Substitutions in a nanobody designed against MutS

The binder covers a surface of the DNA mismatch repair protein MutS from Gammaproteobacteria where a helix lies beside an exposed strand. The target sequence, which may represent a single domain, is: MEDEQQALEDMFSDEYIPLDLQPGDVLSYMRPGVQHRVFNKLKRGEYRVAAELDLHGLNAKQARVYLAEFLVTIYPLRGECVRIIHGKGNRSDHRGPVLKIKINNWLRQHDRVQAFHSARQIDGGTGAVYVLLKR

The starting design is a 121-residue nanobody: QVQLQESGGGLVQAGGSLRLSCAASRSILSLFDMNWYRQPPGMQRELVATITHDGRTNYADSVKGRFTISRDRARNTVYLQMNSLKPEDTGVYYCNAGGGNSILRLSGDYWGQGTQVTVSS

Structure prediction before any mutation:
């Protein structure tokens, strides 16, 4: 348990977190080499969601561990993506949308993450992301 | 890929005990609810026991007090201790790693291949 938790925590760095992200901002990331046609399909919600991870309301430490484990265990089929629910943060929260900011940074660091984009409104909007994982 | 492998099945007389094991190929026990199902001869697969990702257990009424689900997170293994076995417990027992909990939802669960349990009278 202790060694496993430490290894999961070491997978992500918080060193360069941009702090200007707002609750309603769209998250968007496309690794070099990903075709725009593929990214646009993801943005439009046209990949089938193979798995969904709901992290809203969790503290950052719990969310980091769950996210790390999710990203190493889930292998979507061709034509599939995953969805991660992180929440938008409360407007009255002076610290901003902590999980949204951290999820954005953590996903950009993981080598299995090819692309992600905030979900369609019906699928959580700017409180969730579709994520395309390397097979 | 997540792979699940059951073991420990066999032939046992009524009143006897068996312990089933389900080894996972990856560390999954903190995220997934782990389930044992069984399929009696000629019948549909039915849920027997659950251990949730956070450690809570649930049992089908037909096995309460006789069966115990447990896990060893270090070995990525889930167990089903089956005591006071009855002929109606006969069937193929399947390990299942599933979502449908507060943090994880899957479009399709992971299943093992099954292990046969036969309880003779």
């Amino acid at each position: 348990m202790e060694d496993e938790q430490q290894a999961l925590e070491d997978m992500f760095s918080d060193e360069y977190i941009p702090l200007d992200l707002q609750p309603g901002d769209v998250l968007s990331y496309m690794r070099p080499g990903v075709q725009h046609r593929v990214f646009n399909k993801l943005k439009r919600g046209e990949y089938r969601v193979a798995a969904e991870l709901d992290l809203h309301g969790l503290n950052a430490k719990q969310a980091r561990v769950y996210l790390a484990e999710f990203l190493v265990t889930i292998y979507p089929l061709r034509g599939e993506c995953v969805r991660i629910i992180h929440g938008k943060g409360n407007r009255s929260d002076h610290r901003g949308p902590v999980l949204k900011i951290k999820i954005n940074n953590w996903l950009r660091q993981h080598d299995r993450v090819q692309a992600f984009h905030s979900a369609r409104q019906i699928d959580g909007g700017t409180g969730a992301v579709y994520v395309l994982l390397k097979r | 890929q997540v792979q699940l492998q059951e073991s420990g099945g066999g032939l046992v007389q009524a009143g006897g005990s068996l312990r089933l094991s389900c080894a996972a190929s990856r560390s999954i026990l903190s995220l997934f609810d782990m389930n044992w199902y069984r399929q009696p001869p000629g019948m549909q697969r039915e849920l027997v026991a659950t251990i949730t990702h956070d450690g809570r257990t649930n049992y089908a009424d037909s096995v309460k007090g006789r069966f115990t689900i447990s896990r060893d997170r270090a070995r990525n293994t889930v167990y089903l201790q089956m005591n006071s076995l009855k002929p109606e417990d006969t069937g193929v027992y399947y390990c299942n790693a599933g979502g449908g909990n507060s943090i994880l939802r899957l479009s399709g669960d992971y299943w093992g291949q099954g292990t046969q349990v036969t309880v003779s009278s």

All structures and binding effects described here are computed, not measured. Numbering is sequential along each chain, not by an antibody scheme. Substituted residues always belong to the binder, and their contact partners to the target.

At the start, the binder's CDR1 loop rests on the target helix at Glu69, Phe70 and Thr73. CDR3 also reaches this helix and pairs its backbone with target Ala50, Glu52 and Asp54. Each trial modifies the working design, meaning the best design so far, and is compared with it.

Trial 1 is Ser30→Asp + Ser102→Tyr + Ser107→Asn. Ser30 hydrogen-bonds to Glu69, Ser102 grazes Asp54, and Ser107 bonds to Ala50 through both backbone and side chain. Predicted affinity falls sharply, and no reliable binding geometry emerges. Asp30 may repel the acidic Glu69, but its effect cannot be separated from the others.

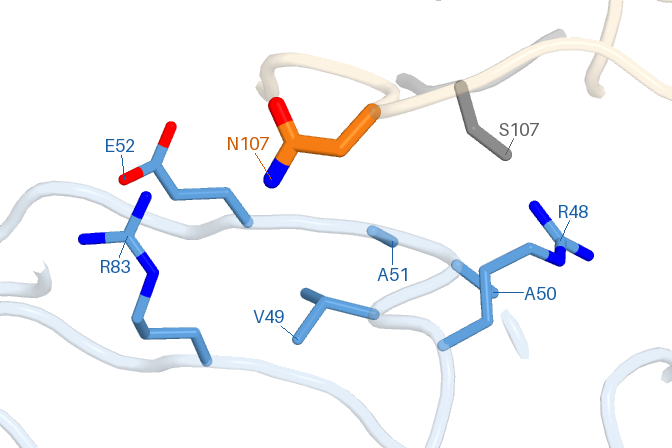
Ser107→Asn near target Ala50, Ala51 and Glu52, with the old side chain gray, the new one orange and target residues blue. In every panel, a dashed line is a polar contact in that particular model; only those that persist from model to model count as bonds in the text.

Trial 2 tests Ser30→Phe, replacing the hydroxyl that bonds to Glu69. Predicted affinity holds about steady, so the starting design stays. The ring lies against Val65, Tyr66 and Glu69, and this packing plausibly offsets the lost bond.

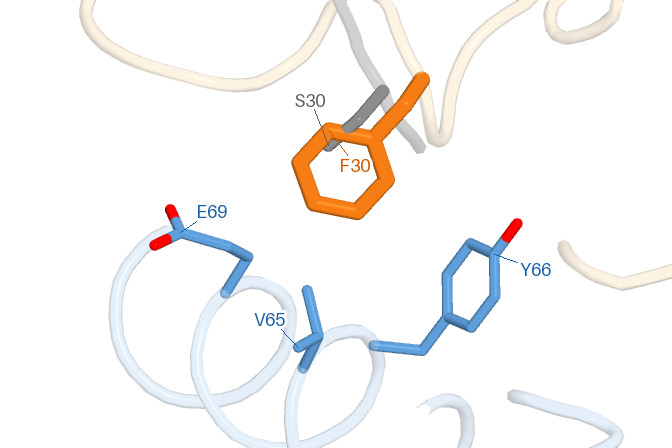
Ser30→Phe beside target Val65, Tyr66 and Glu69.

Trial 3 combines Ser102→Gly + Ile103→Arg + Leu104→Phe in CDR3. Ser102 brushes Asp54, Ile103 pairs with the Asp54 backbone and contacts Tyr66, and Leu104 rests on Phe70. The result is a steep fall in predicted affinity, with no dependable placement of the binder. Added flexibility, charge or bulk could each disturb this stretch.

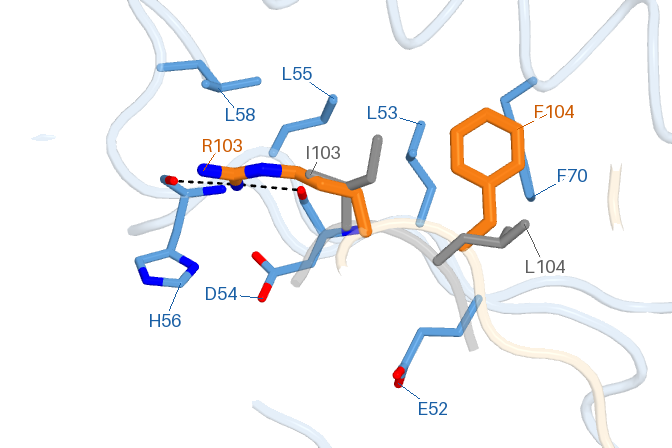
Ile103→Arg + Leu104→Phe near target Leu53, Asp54 and Phe70.

Trial 4 makes Arg26→Thr + Ser27→Asn + Arg105→Tyr. Arg26 lightly touches Val72, Thr73 and Tyr75, Ser27 skims Glu69 and Thr73, and Arg105 pairs with the Glu52 backbone. Predicted affinity falls far, leaving the complex uncertain. Removing two positive charges near an acidic surface may contribute.

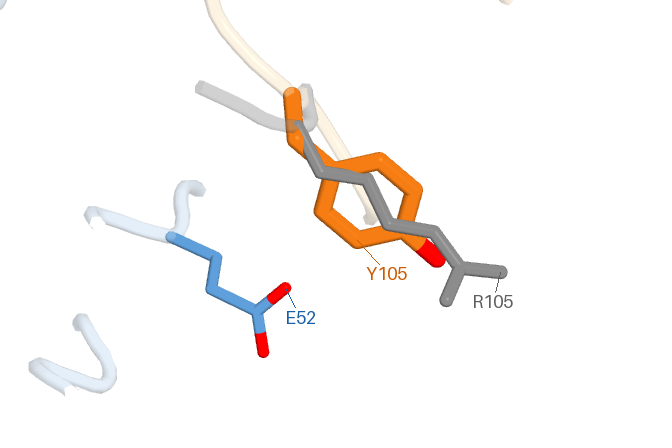
Arg105→Tyr beside target Glu52.

Trial 5 applies Asp54→Gly + Ile103→Val + Leu104→Phe. The binder's own Asp54, in CDR2, has no lasting target contact, while Ile103 and Leu104 lean on Tyr66 and Phe70. Predicted affinity falls heavily, and the binder finds no well-defined position. Reshaping the hydrophobic pair may spoil its fit, although the glycine could also matter.

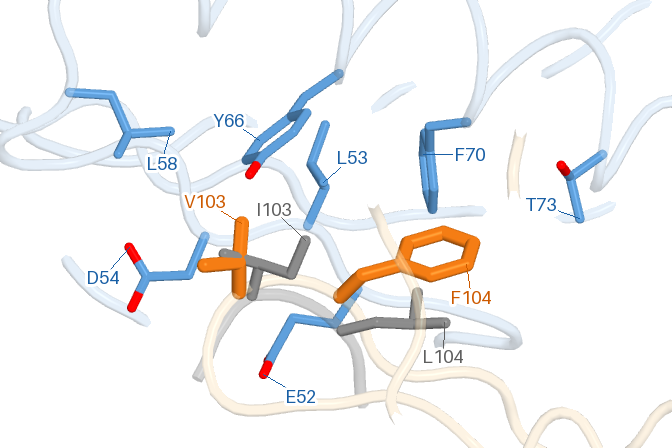
Ile103→Val + Leu104→Phe near target Leu53, Tyr66 and Phe70.

Trial 6 introduces Ser102→Thr + Leu104→Phe + Arg105→Leu, at residues that meet Asp54 (lightly), Phe70 and Glu52, respectively. Predicted affinity falls, and the binder sits differently. Thr102 makes no steady contact, Phe104 lies among Leu53, Phe70, Thr73 and Ile74, and Leu105 rests on Glu52 while keeping the backbone bond. Every variant containing Phe104 fares worse, suggesting the ring is too bulky, though none isolates it. The starting design remains the working design.

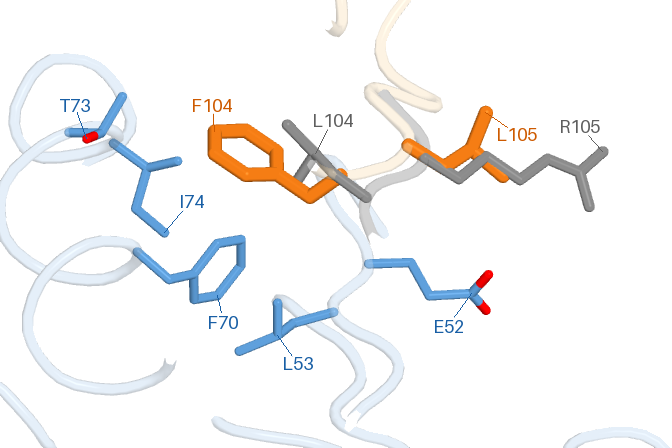
Leu104→Phe + Arg105→Leu among target Glu52, Leu53, Phe70, Thr73 and Ile74.

Trial 7, Ser27→Leu, alters a CDR1 residue in slight contact with Glu69 and Thr73. Predicted affinity is little changed, and the substitution is set aside. Leu27 only grazes Thr73. The binder shifts, so that its Ile28 gains contacts with Glu69, Val72 and Thr73 while its Ser107 releases Ala50, changes that may cancel.

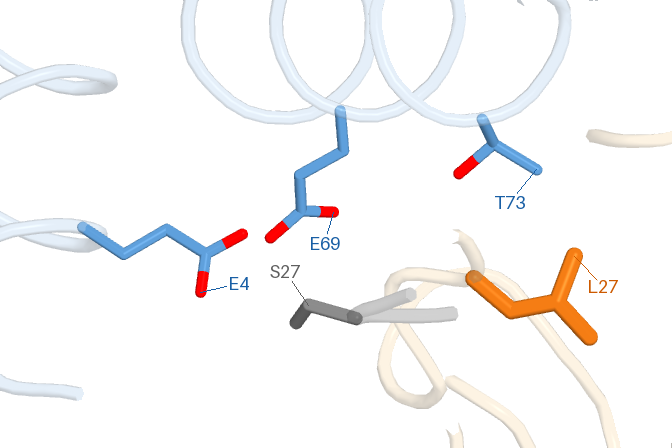
Ser27→Leu near target Glu4, Glu69 and Thr73.

Trial 8 makes Gly100→Asn at a CDR3 position with no steady target contact. Predicted affinity rises, and Asn100 enters the working design. It too stays clear of the target. Elsewhere, binder Ser27 gains contact with Glu4 and a hydrogen bond to Glu69, Ser30 meets Tyr66, and Ser107 loses Ala50. Direct contacts do not explain the gain, but replacing a flexible glycine may restrain the loop.

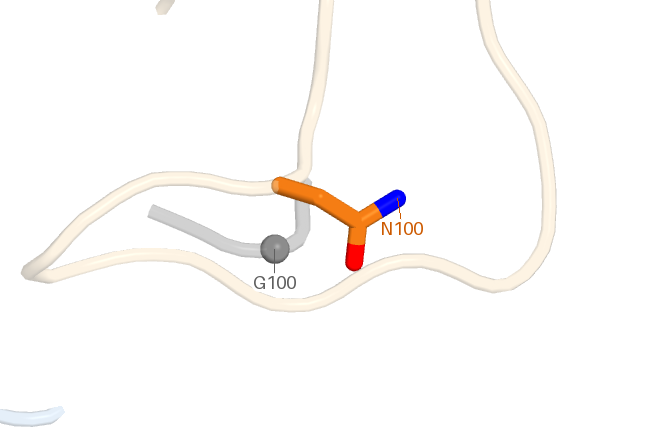
Gly100→Asn, with no target residue close enough to be drawn.

Trial 9 is Phe32→Arg + Leu104→Pro + Leu106→Asn. Phe32 brushes Thr73, Leu104 contacts Phe70, and Leu106 contacts Ile74. A large fall in predicted affinity follows, without a trustworthy model of the complex, and the set is discarded. Lost hydrophobic surface, or proline distorting the paired backbone, could be responsible.

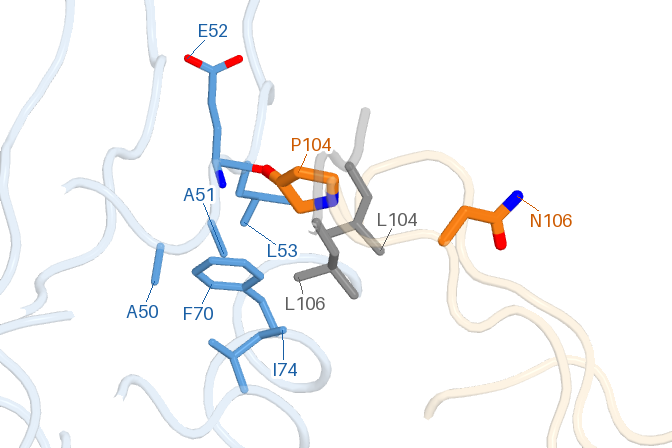
Leu104→Pro + Leu106→Asn near target Ala51, Leu53, Phe70 and Ile74.

Trial 10 tests Leu31→Ser. Leu31 lies against Glu69 and Phe70, and its backbone bonds to Glu69. Predicted affinity falls, so leucine stays. Ser31 keeps the backbone bond and adds a side-chain bond to Glu69, but the Phe70 packing disappears, as does binder Ser27's bond to Glu69. A polar contact apparently cannot replace hydrophobic packing here.

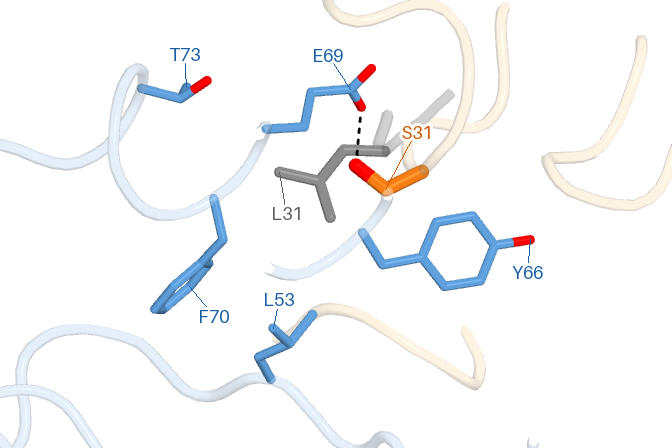
Leu31→Ser near target Tyr66, Glu69 and Phe70.

Trial 11, Leu31→Ile, replaces the same leucine on Glu69 and Phe70. Predicted affinity rises, and Ile31 is carried forward. It preserves leucine's contacts and also reaches Tyr66. Binder Leu29 and Tyr110 gain hydrogen bonds to Glu69 and Thr73, respectively, and Arg105 settles against Glu52. Isoleucine remains hydrophobic but branches nearer the backbone, which probably suits this aromatic patch.

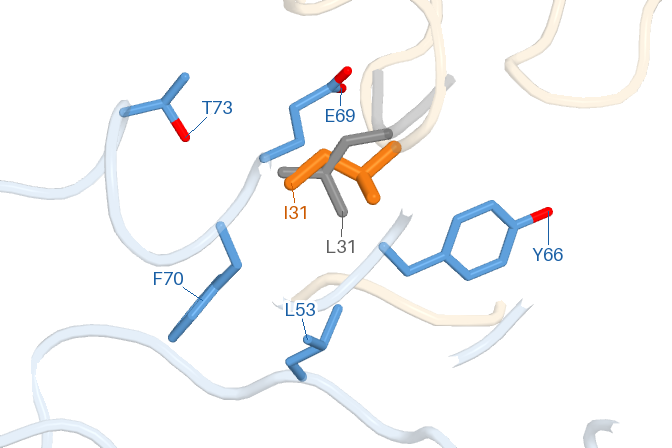
Leu31→Ile near target Leu53, Tyr66, Glu69 and Phe70.

Trial 12 combines Ile28→Thr + Leu29→Gln + Ser30→Phe. Ile28 skims Glu69 and Thr73, Leu29 bonds to Glu69 through its backbone, and Ser30 contacts Tyr66 and bonds to Glu69. Predicted affinity rises, and all three join the working design. Thr28 grazes Glu69, while Gln29 and Phe30 keep their backbone bonds to it. The ring spans Gln5, Leu8, Val65, Tyr66 and Glu69. Binder Arg26 gains packing on Tyr75 and Ser27 a bond to Glu4, while Tyr110 loses its bond. Broader packing may help, but Phe30 alone was neutral in the starting design, so no single substitution earns the credit.

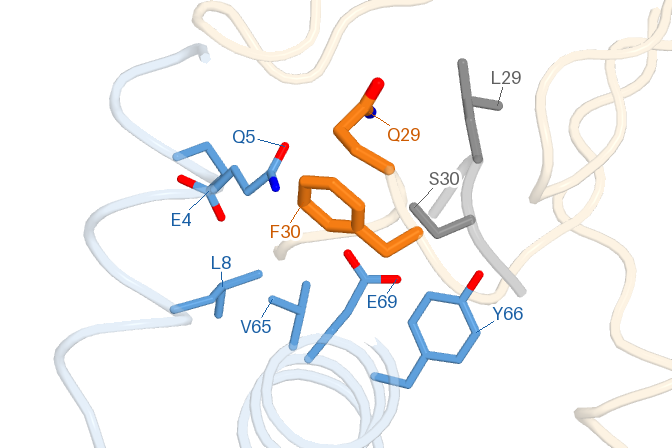
Leu29→Gln + Ser30→Phe near target Gln5, Leu8, Val65, Tyr66 and Glu69.

Trial 13 makes Ser102→Arg, where serine just reaches Asp54. Predicted affinity barely moves, and serine is retained. Arg102 forms a salt bridge with Asp54 and bonds to the backbones of Asp54 and His56. The cost of stripping water from these groups and ordering a long side chain may cancel the benefit.

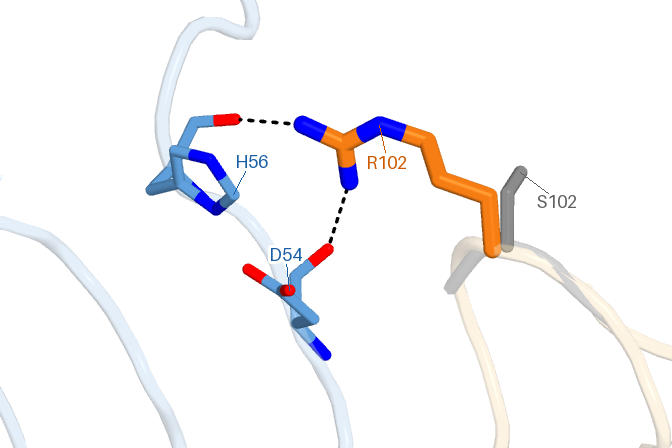
Ser102→Arg beside target Asp54 and His56.

Trial 14 tests Leu106→Met at a residue now resting on Ala51. With predicted affinity essentially level, the working design stands. Met106 reaches both Ala51 and Ile74, while binder Arg26 and Ser27 lose contacts around Thr73. Either hydrophobic side chain seems adequate.

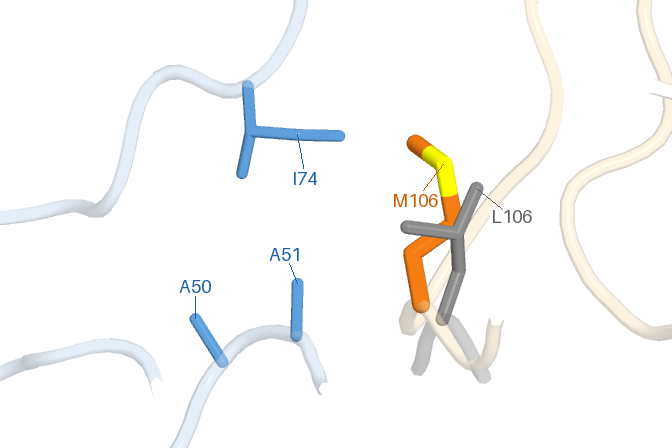
Leu106→Met near target Ala50, Ala51 and Ile74.

Trial 15, Ile103→Leu, changes the residue that contacts Tyr66 and pairs with the Asp54 backbone. Predicted affinity stays about the same, and isoleucine is kept. Leu103 reproduces both interactions, suggesting that branching matters little at this size.

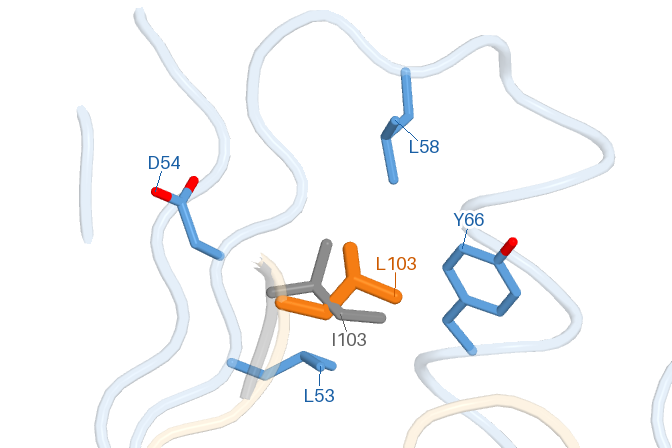
Ile103→Leu near target Leu53, Asp54 and Tyr66.

Trial 16 makes Phe32→Tyr on a ring that lies against Thr73. No clear change in predicted affinity results, so Phe32 remains. Tyr32 adds a hydrogen bond to Thr73 and packing on Glu69. Binder Arg26 loses its contacts with Thr73 and Tyr75, and Ser27 its bond to Glu4, possibly offsetting the gains.

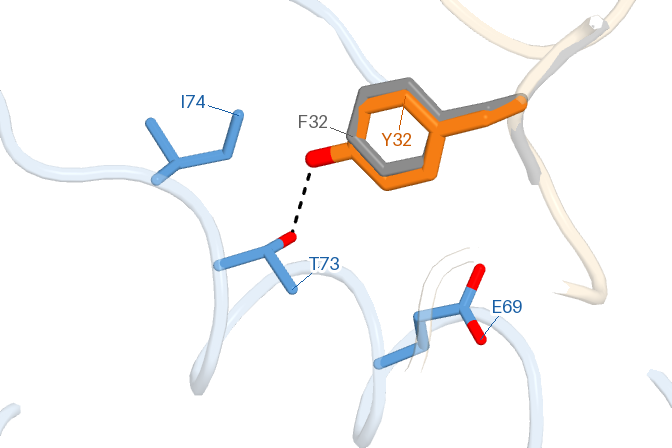
Phe32→Tyr near target Glu69, Thr73 and Ile74.

The best design overall comes from trial 12 and carries Ile28→Thr + Leu29→Gln + Ser30→Phe + Leu31→Ile + Gly100→Asn. Its predicted affinity is far above that of the starting design, and its interface is modelled with confidence. Its sequence is: QVQLQESGGGLVQAGGSLRLSCAASRSTQFIFDMNWYRQPPGMQRELVATITHDGRTNYADSVKGRFTISRDRARNTVYLQMNSLKPEDTGVYYCNAGGNNSILRLSGDYWGQGTQVTVSS

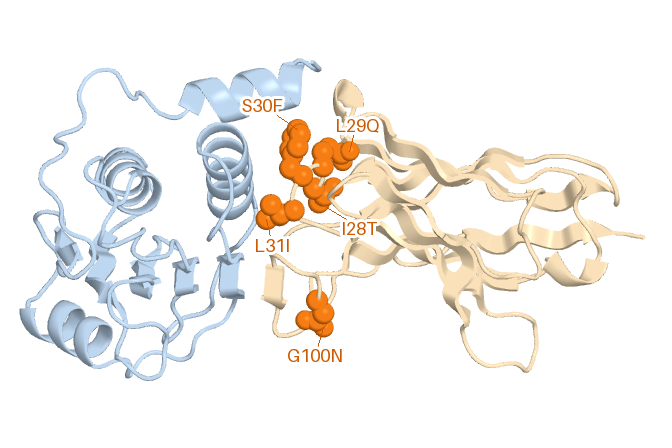
The final complex, with the target pale blue, the binder pale orange and side chains that differ from the start as orange spheres.

Against this target, the predictions favor a CDR1 that surrounds target Glu69 with hydrogen bonds, from binder Ser27 and the backbone of positions 29 to 31. Position 31 needs a hydrophobic side chain against target Tyr66 and Phe70, with isoleucine preferred to leucine. Phenylalanine at 30 suits the adjoining helical surface in combination with Thr28 and Gln29, and either phenylalanine or tyrosine serves at 32.

In CDR3, the predictions favor asparagine over glycine at 100 and intact backbone pairing with target Ala50, Glu52 and Asp54. Medium-sized aliphatic side chains fit at 103, 104 and 106, and Arg105 forms a salt bridge with target Glu52, despite lying near target Arg83. Extra polar contacts at 32 or 102 bring no clear predicted gain. Serine at 31 is best avoided, as are simultaneous changes that put aromatic bulk or proline at 104, though those substitutions are never tested alone.